Side-chain changes in a minibinder against a TIGR04540 family protein

The target was a TIGR04540 family protein from Eubacteriales, or possibly one domain of it. Its site comprised an acidic and aromatic helix end, the loop that followed, and a second helix bearing basic residues.

Target sequence: MDKSELRLYYKNQEDLSYALREYIDYYFEGNIEDEKLEANIIKVIKGNEDKFYKNNEVAKKPKQILGKSRLDLIEKILNKKK

Starting sequence of the 64-residue binder: QASPEEVNYALHRFRDYLMARKKGEVSEENGNYLSPEDLEAFKAIFSEFGYTDVVKKVEEILAQ

Backbone model:
């Protein structure tokens, strides 16, 4: 899968989480501009809320796969849209 | 042993450095310079937390 792109839909929590993990790491490698990261993270989370969240919190599987640093980045991006 | 907060700082600091390198804007005055010693320290932190692809990027820079 091309690391520079995210799909809008994933079938399960693991696929979603690993795709986000790979995309964010590609960003940390300096390969993705801030604006592109922000736009794509917002789109994919919005399209997969039922997999990313459980009980108004980030679900256990995404927490385990992404880790704190990647989750902090995602939360910062999503909070900018509040 | 690095904390989660330290690895988070190192990741963002390293990315800022890479972006500045692409633009030719790395300098101590801009606060974005990383010495070879800094890069080795960051590599150790990234390795400890399993950021293996980022480690490879650090190694590429150090090899230049």
């Amino acid at each position: 899968m091309d690391k520079s792109e995210l799909r809008l839909y994933y079938k399960n929590q693991e696929d979603l989480s690993y795709a986000l993990r790979e995309y964010i790491d590609y960003y940390f490698e300096g390969n993705i501009e801030d604006e592109k990261l922000e736009a794509n993270i917002i789109k994919v989370i919005k399209g997969n809320e039922d997999k990313f969240y459980k009980n108004n919190e980030v679900a256990k599987k995404p927490k385990q796969i992404l880790g704190k640093s990647r989750l902090d980045l995602i939360e910062k991006i999503l909070n900018k849209k509040k | 042993q690095a904390s989660p907060e330290e690895v988070n700082y190192a990741l963002h600091r390293f990315r800022d450095y890479l972006m500045a390198r692409k633009k030719g804007e790395v300098s101590e005055e801009n606060g974005n310079y990383l010495s070879p010693e800094d890069l080795e320290a960051f590599k150790a932190i990234f390795s400890e937390f399993g950021y293996t692809d980022v480690v490879k990027k650090v190694e590429e820079i150090l090899a230049q």

All structures and outcomes here were predictions, and none was checked by experiment. In the starting model, binder helix 1 lay across target Phe28 and the neighboring loop, with further contacts from helix 3 and the loop before it. Each mutant was made from, and compared with, the best design so far.

The first mutant, p.Arg15Lys, changed a helix 1 arginine that packed against target Tyr27 and Phe28 and formed a salt bridge with Asp34. It also hydrogen-bonded to the Tyr27 side chain and the backbone of Tyr27 and Ile32. The mutant scored far below the starting design and could not be placed reliably on the target. Lysine kept the charge, but its single amine probably could not reproduce the bonds of arginine's broad guanidinium group.

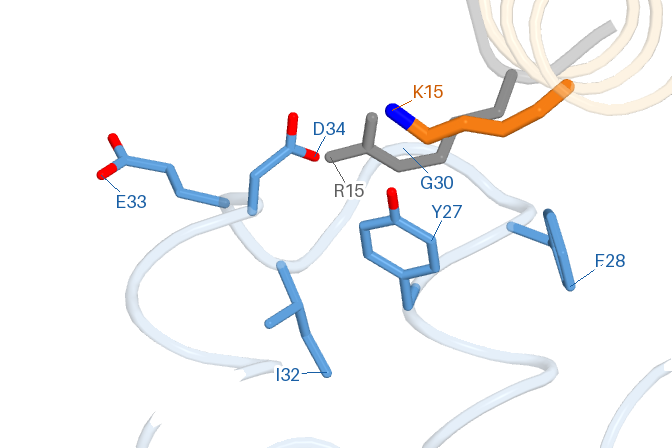
Binder p.Arg15Lys, with the old side chain gray, the new one orange, and target residues including Tyr27, Phe28, Ile32 and Asp34 blue. In every panel, a dashed line is a polar contact in that particular model; only those that persist from model to model count as bonds in the text.

In helix 3, p.Val54Phe replaced a valine that grazed target Asp25, Phe28 and Glu29. This mutant underperformed in silico. Its binding position was uncertain, and the ring may have been too bulky for the space.

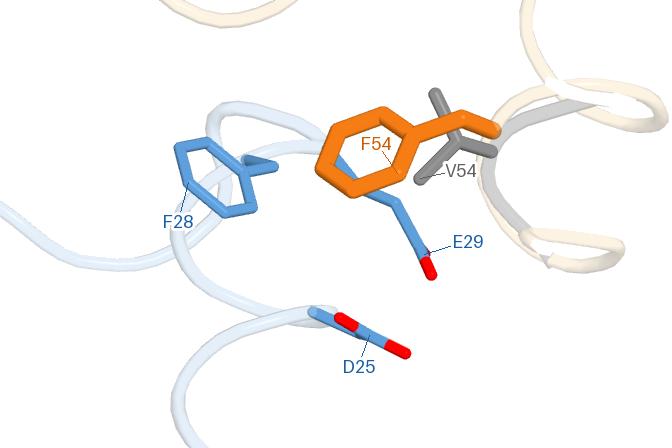
Binder p.Val54Phe, overlaid on the earlier pose, with target Asp25, Phe28 and Glu29.

Near the start of helix 1, p.Pro4Thr removed a proline that rested against target Lys68. The mutant scored about level with the starting design and was not kept. Thr4 lay against target Ser69, which gained hydrogen bonds from binder Asn8 and Tyr51, while the backbone of binder Gly50 bonded to target Arg21. These added bonds brought no evident advantage.

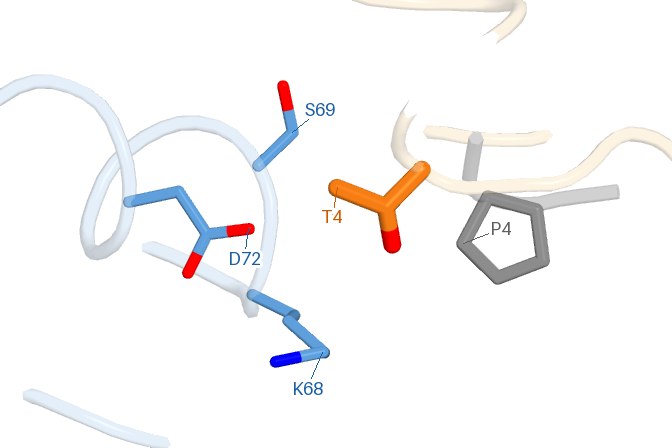
Binder p.Pro4Thr with target Lys68, Ser69 and Asp72.

The change p.Val54Glu returned to the valine bordering target Asp25, Phe28 and Glu29. It scored far below the best design so far, with no dependable model of the complex. The two nearby acids probably repelled the new carboxylate.

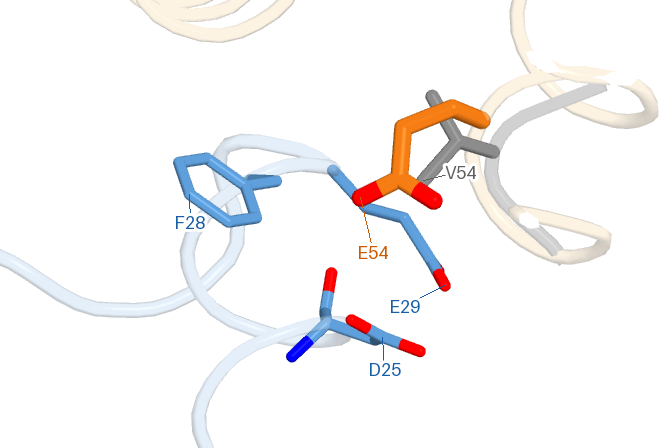
Binder p.Val54Glu, overlaid on the earlier pose, with target Asp25, Phe28 and Glu29.

At the far end of helix 1, p.Lys22Ser shortened a side chain that hydrogen-bonded to the backbone of target Gly30. The mutant scored below the starting design, and its placement was doubtful. Serine can donate a hydrogen bond, but presumably could not reach the loop.

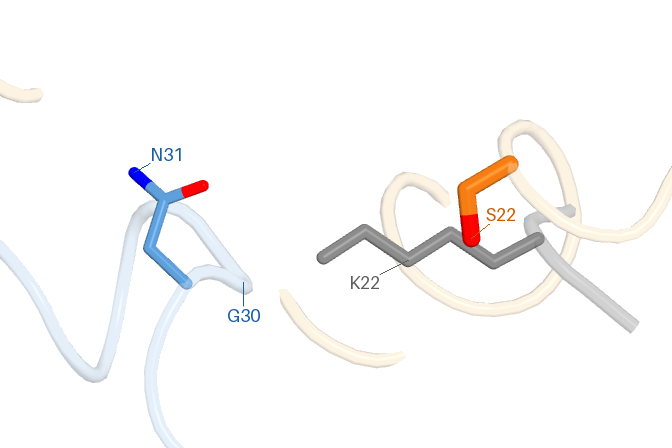
Binder p.Lys22Ser with target Gly30 and Asn31.

With p.Arg15Glu, an acid replaced the arginine that engaged target Tyr27, Phe28, Ile32 and Asp34. The result underperformed severely in silico and gave no convincing complex. Glutamate lacked arginine's hydrogen-bond donors and was probably repelled by Asp34.

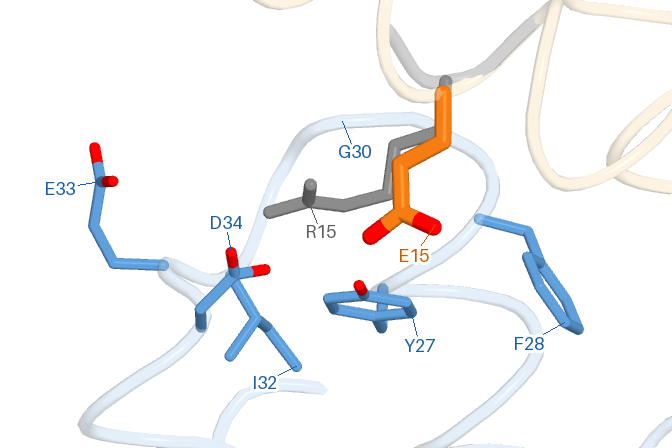
Binder p.Arg15Glu, overlaid on the earlier pose, with target Tyr27, Phe28, Ile32 and Asp34.

The helix 1 change p.Asn8His replaced an asparagine in faint contact with target Ser69. The ranking was essentially unchanged, and asparagine stayed. His8 only brushed target Ser69, Asp72 and Leu73, although binder Tyr51 gained a hydrogen bond to Ser69. Neither residue at position 8 seemed to contribute much in this background.

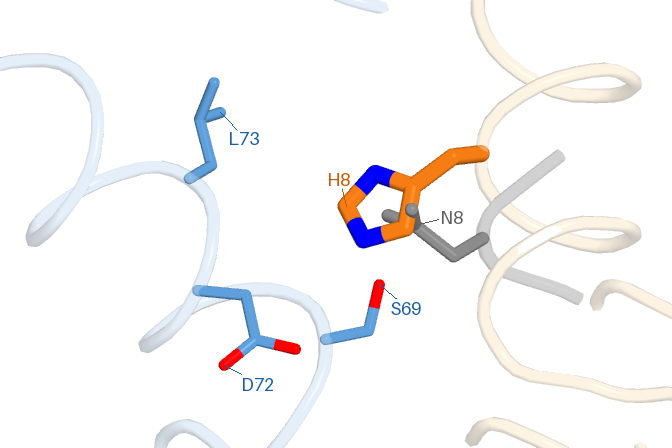
Binder p.Asn8His with target Ser69, Asp72 and Leu73.

Further along that helix, p.Phe14Glu removed a ring that only just reached target Phe28. The mutant scored far below the best design so far and had no reliable bound arrangement. So slight a contact hardly explained the loss; the ring may instead have supported the binder's own core, where a charge would be costly.

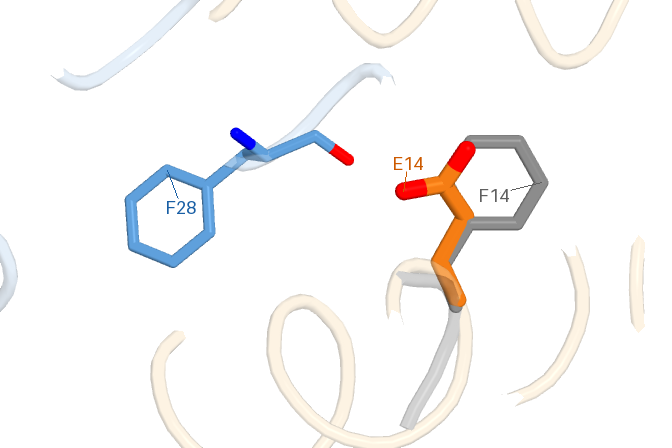
Binder p.Phe14Glu, overlaid on the earlier pose, with target Phe28.

The change p.Pro4Glu revisited the proline beside target Lys68. This mutant outperformed the starting design by a wide margin in silico and became the best design so far. Glu4 also packed against Lys68, with no salt bridge modelled, so the contacts did not explain the gain. General attraction to this basic patch, or the favorable effect of an acid near a helix's amino terminus, could account for glutamate helping where neutral threonine had not.

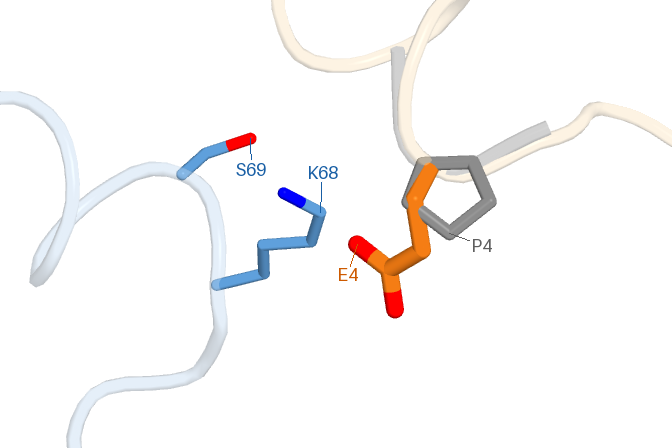
Binder p.Pro4Glu with target Lys68 and Ser69.

With Glu4 carried forward, p.Leu11Met altered a helix 1 leucine that lay against target Phe28. The mutant scored far below its parent, and its interface could not be modelled with confidence. Methionine is also hydrophobic, but its flexible, unbranched chain may have fitted the ring less well.

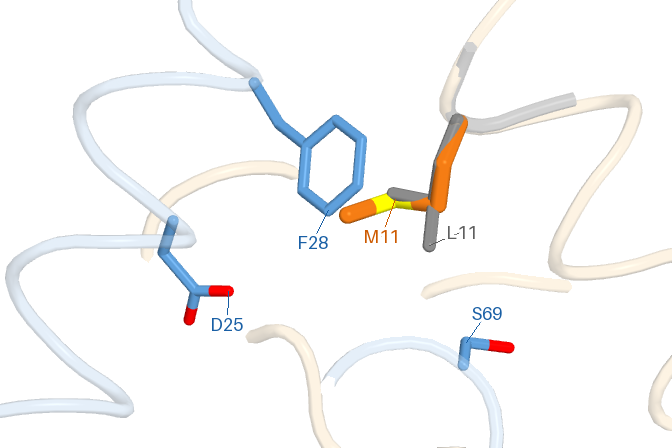
Binder p.Leu11Met with target Asp25, Phe28 and Ser69.

At the adjacent position, p.His12Val replaced a histidine that also met target Phe28. It underperformed heavily in silico, leaving the binder's position unresolved. Valine may have been too short to preserve that contact, and its branching near the backbone is not ideal in a helix.

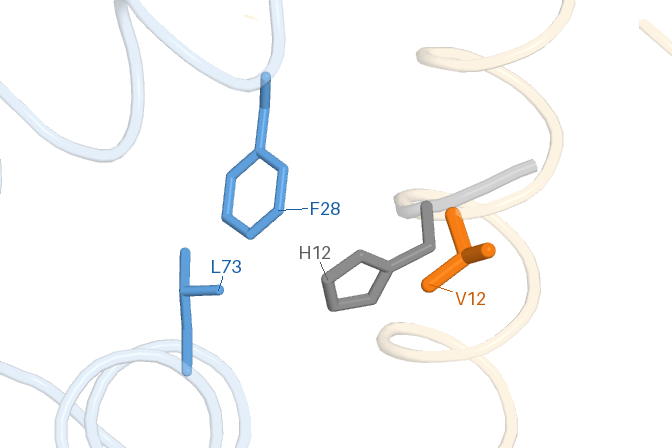
Binder p.His12Val, overlaid on the earlier pose, with target Phe28 and Leu73.

The change p.Leu18Phe enlarged a helix 1 residue that leaned on target Glu29. This mutant scored far below the best design so far. No trustworthy complex emerged, perhaps because the rigid ring crowded the end of the target helix.

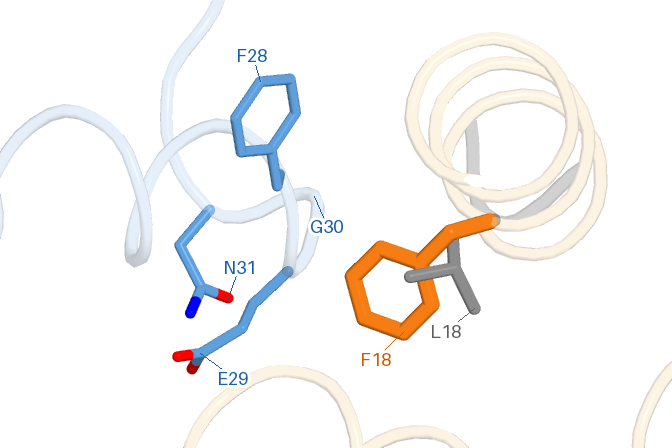
Binder p.Leu18Phe, overlaid on the earlier pose, with target Phe28, Glu29, Gly30 and Asn31.

In p.Leu18Val, the same leucine beside target Glu29 was shortened. The mutant scored above the best design so far, and Val18 was kept alongside Glu4. Valine packed against target Gly30 instead. Together with the phenylalanine result, this suggested that a compact residue fitted better where the target helix turned into the loop.

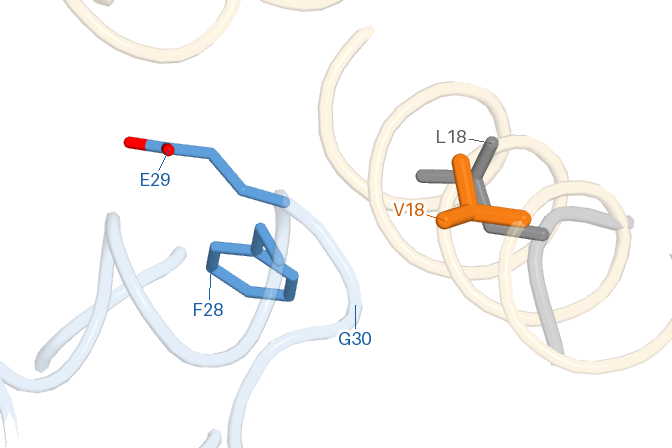
Binder p.Leu18Val with target Phe28, Glu29 and Gly30.

In helix 3, p.Asp53Ser replaced an aspartate that formed a salt bridge with target Lys3 and sat close to target Asp25 and Glu29. The mutant outperformed its parent in silico and was carried forward. Ser53 hydrogen-bonded to Glu29. That bond and relief from like-charge repulsion apparently outweighed the lost salt bridge.

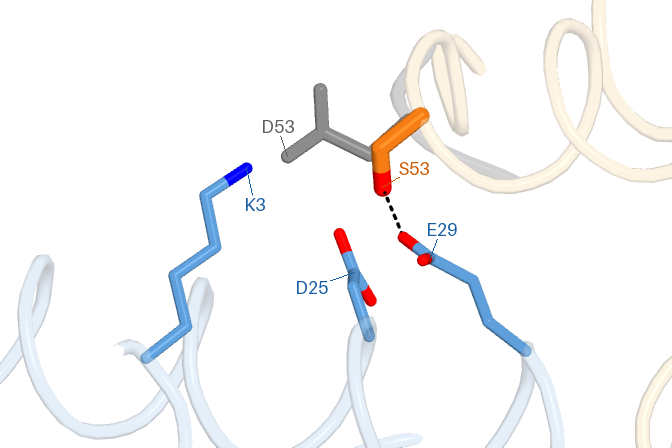
Binder p.Asp53Ser with target Lys3, Asp25 and Glu29.

The change p.Arg15Tyr put an aromatic ring in place of the arginine, which still contacted target Tyr27, Phe28, Ile32 and Asp34. It scored far below the best design so far, without a credible bound position. Tyrosine could in principle pack against the target's rings, but like lysine and glutamate it probably failed to combine positive charge with the backbone hydrogen bonds.

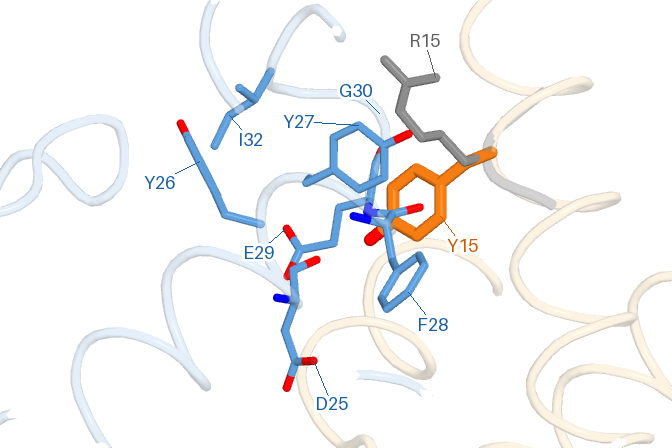
Binder p.Arg15Tyr, overlaid on the earlier pose, with target residues including Tyr27, Phe28 and Ile32.

In the loop before helix 3, p.Tyr51Asp replaced a tyrosine that rested on target Asp25 and Arg70. The mutant underperformed greatly in silico. Asp51 formed a salt bridge with Arg70, but this apparently could not make up for losing the ring's packing and bringing another acid toward Asp25.

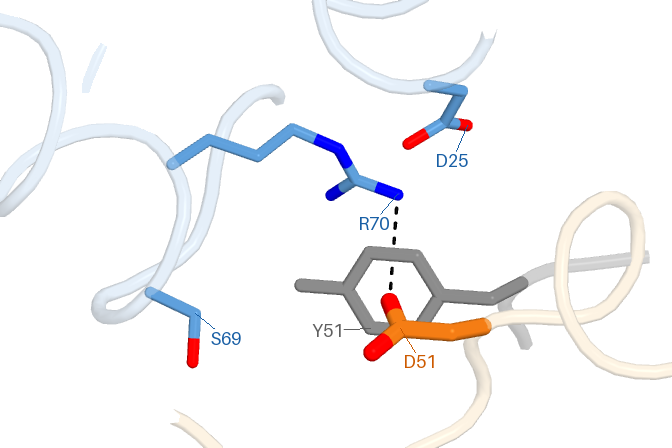
Binder p.Tyr51Asp with target Asp25, Ser69 and Arg70.

The best design overall combined p.Pro4Glu, p.Leu18Val and p.Asp53Ser. It scored far above the starting design, and its interface was predicted with confidence.

Final sequence: QASEEEVNYALHRFRDYVMARKKGEVSEENGNYLSPEDLEAFKAIFSEFGYTSVVKKVEEILAQ

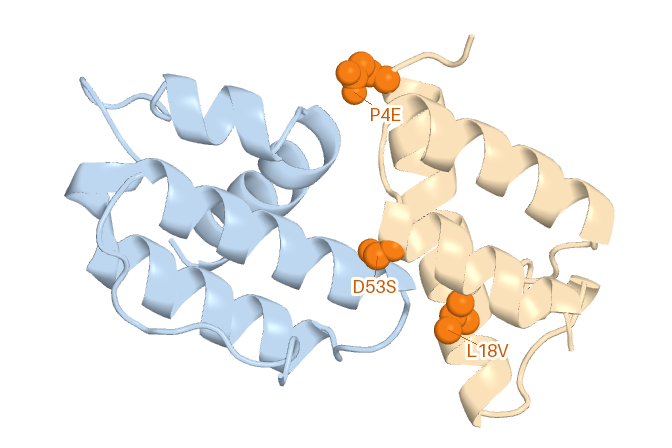
The final complex, with the target pale blue, the binder pale orange, and the side chains that differ from the start as orange spheres.

The predictions favored an interface carried by binder helix 1. Arg15 engaged the target's backbone and Asp34, Leu11 and His12 packed against target Phe28, and a compact Val18 and a long Lys22 met target Gly30, as did the untested Met19. Around this center, they favored glutamate at binder position 4 near target Lys68, tyrosine at 51 against target Asp25 and Arg70, and a small, neutral hydrogen-bond donor at 53 facing target Glu29. They disfavored every tested replacement of Arg15, methionine at 11, valine at 12, serine at 22, bulky rings at 18 and 54, and acids at 14, 51, 53 and 54.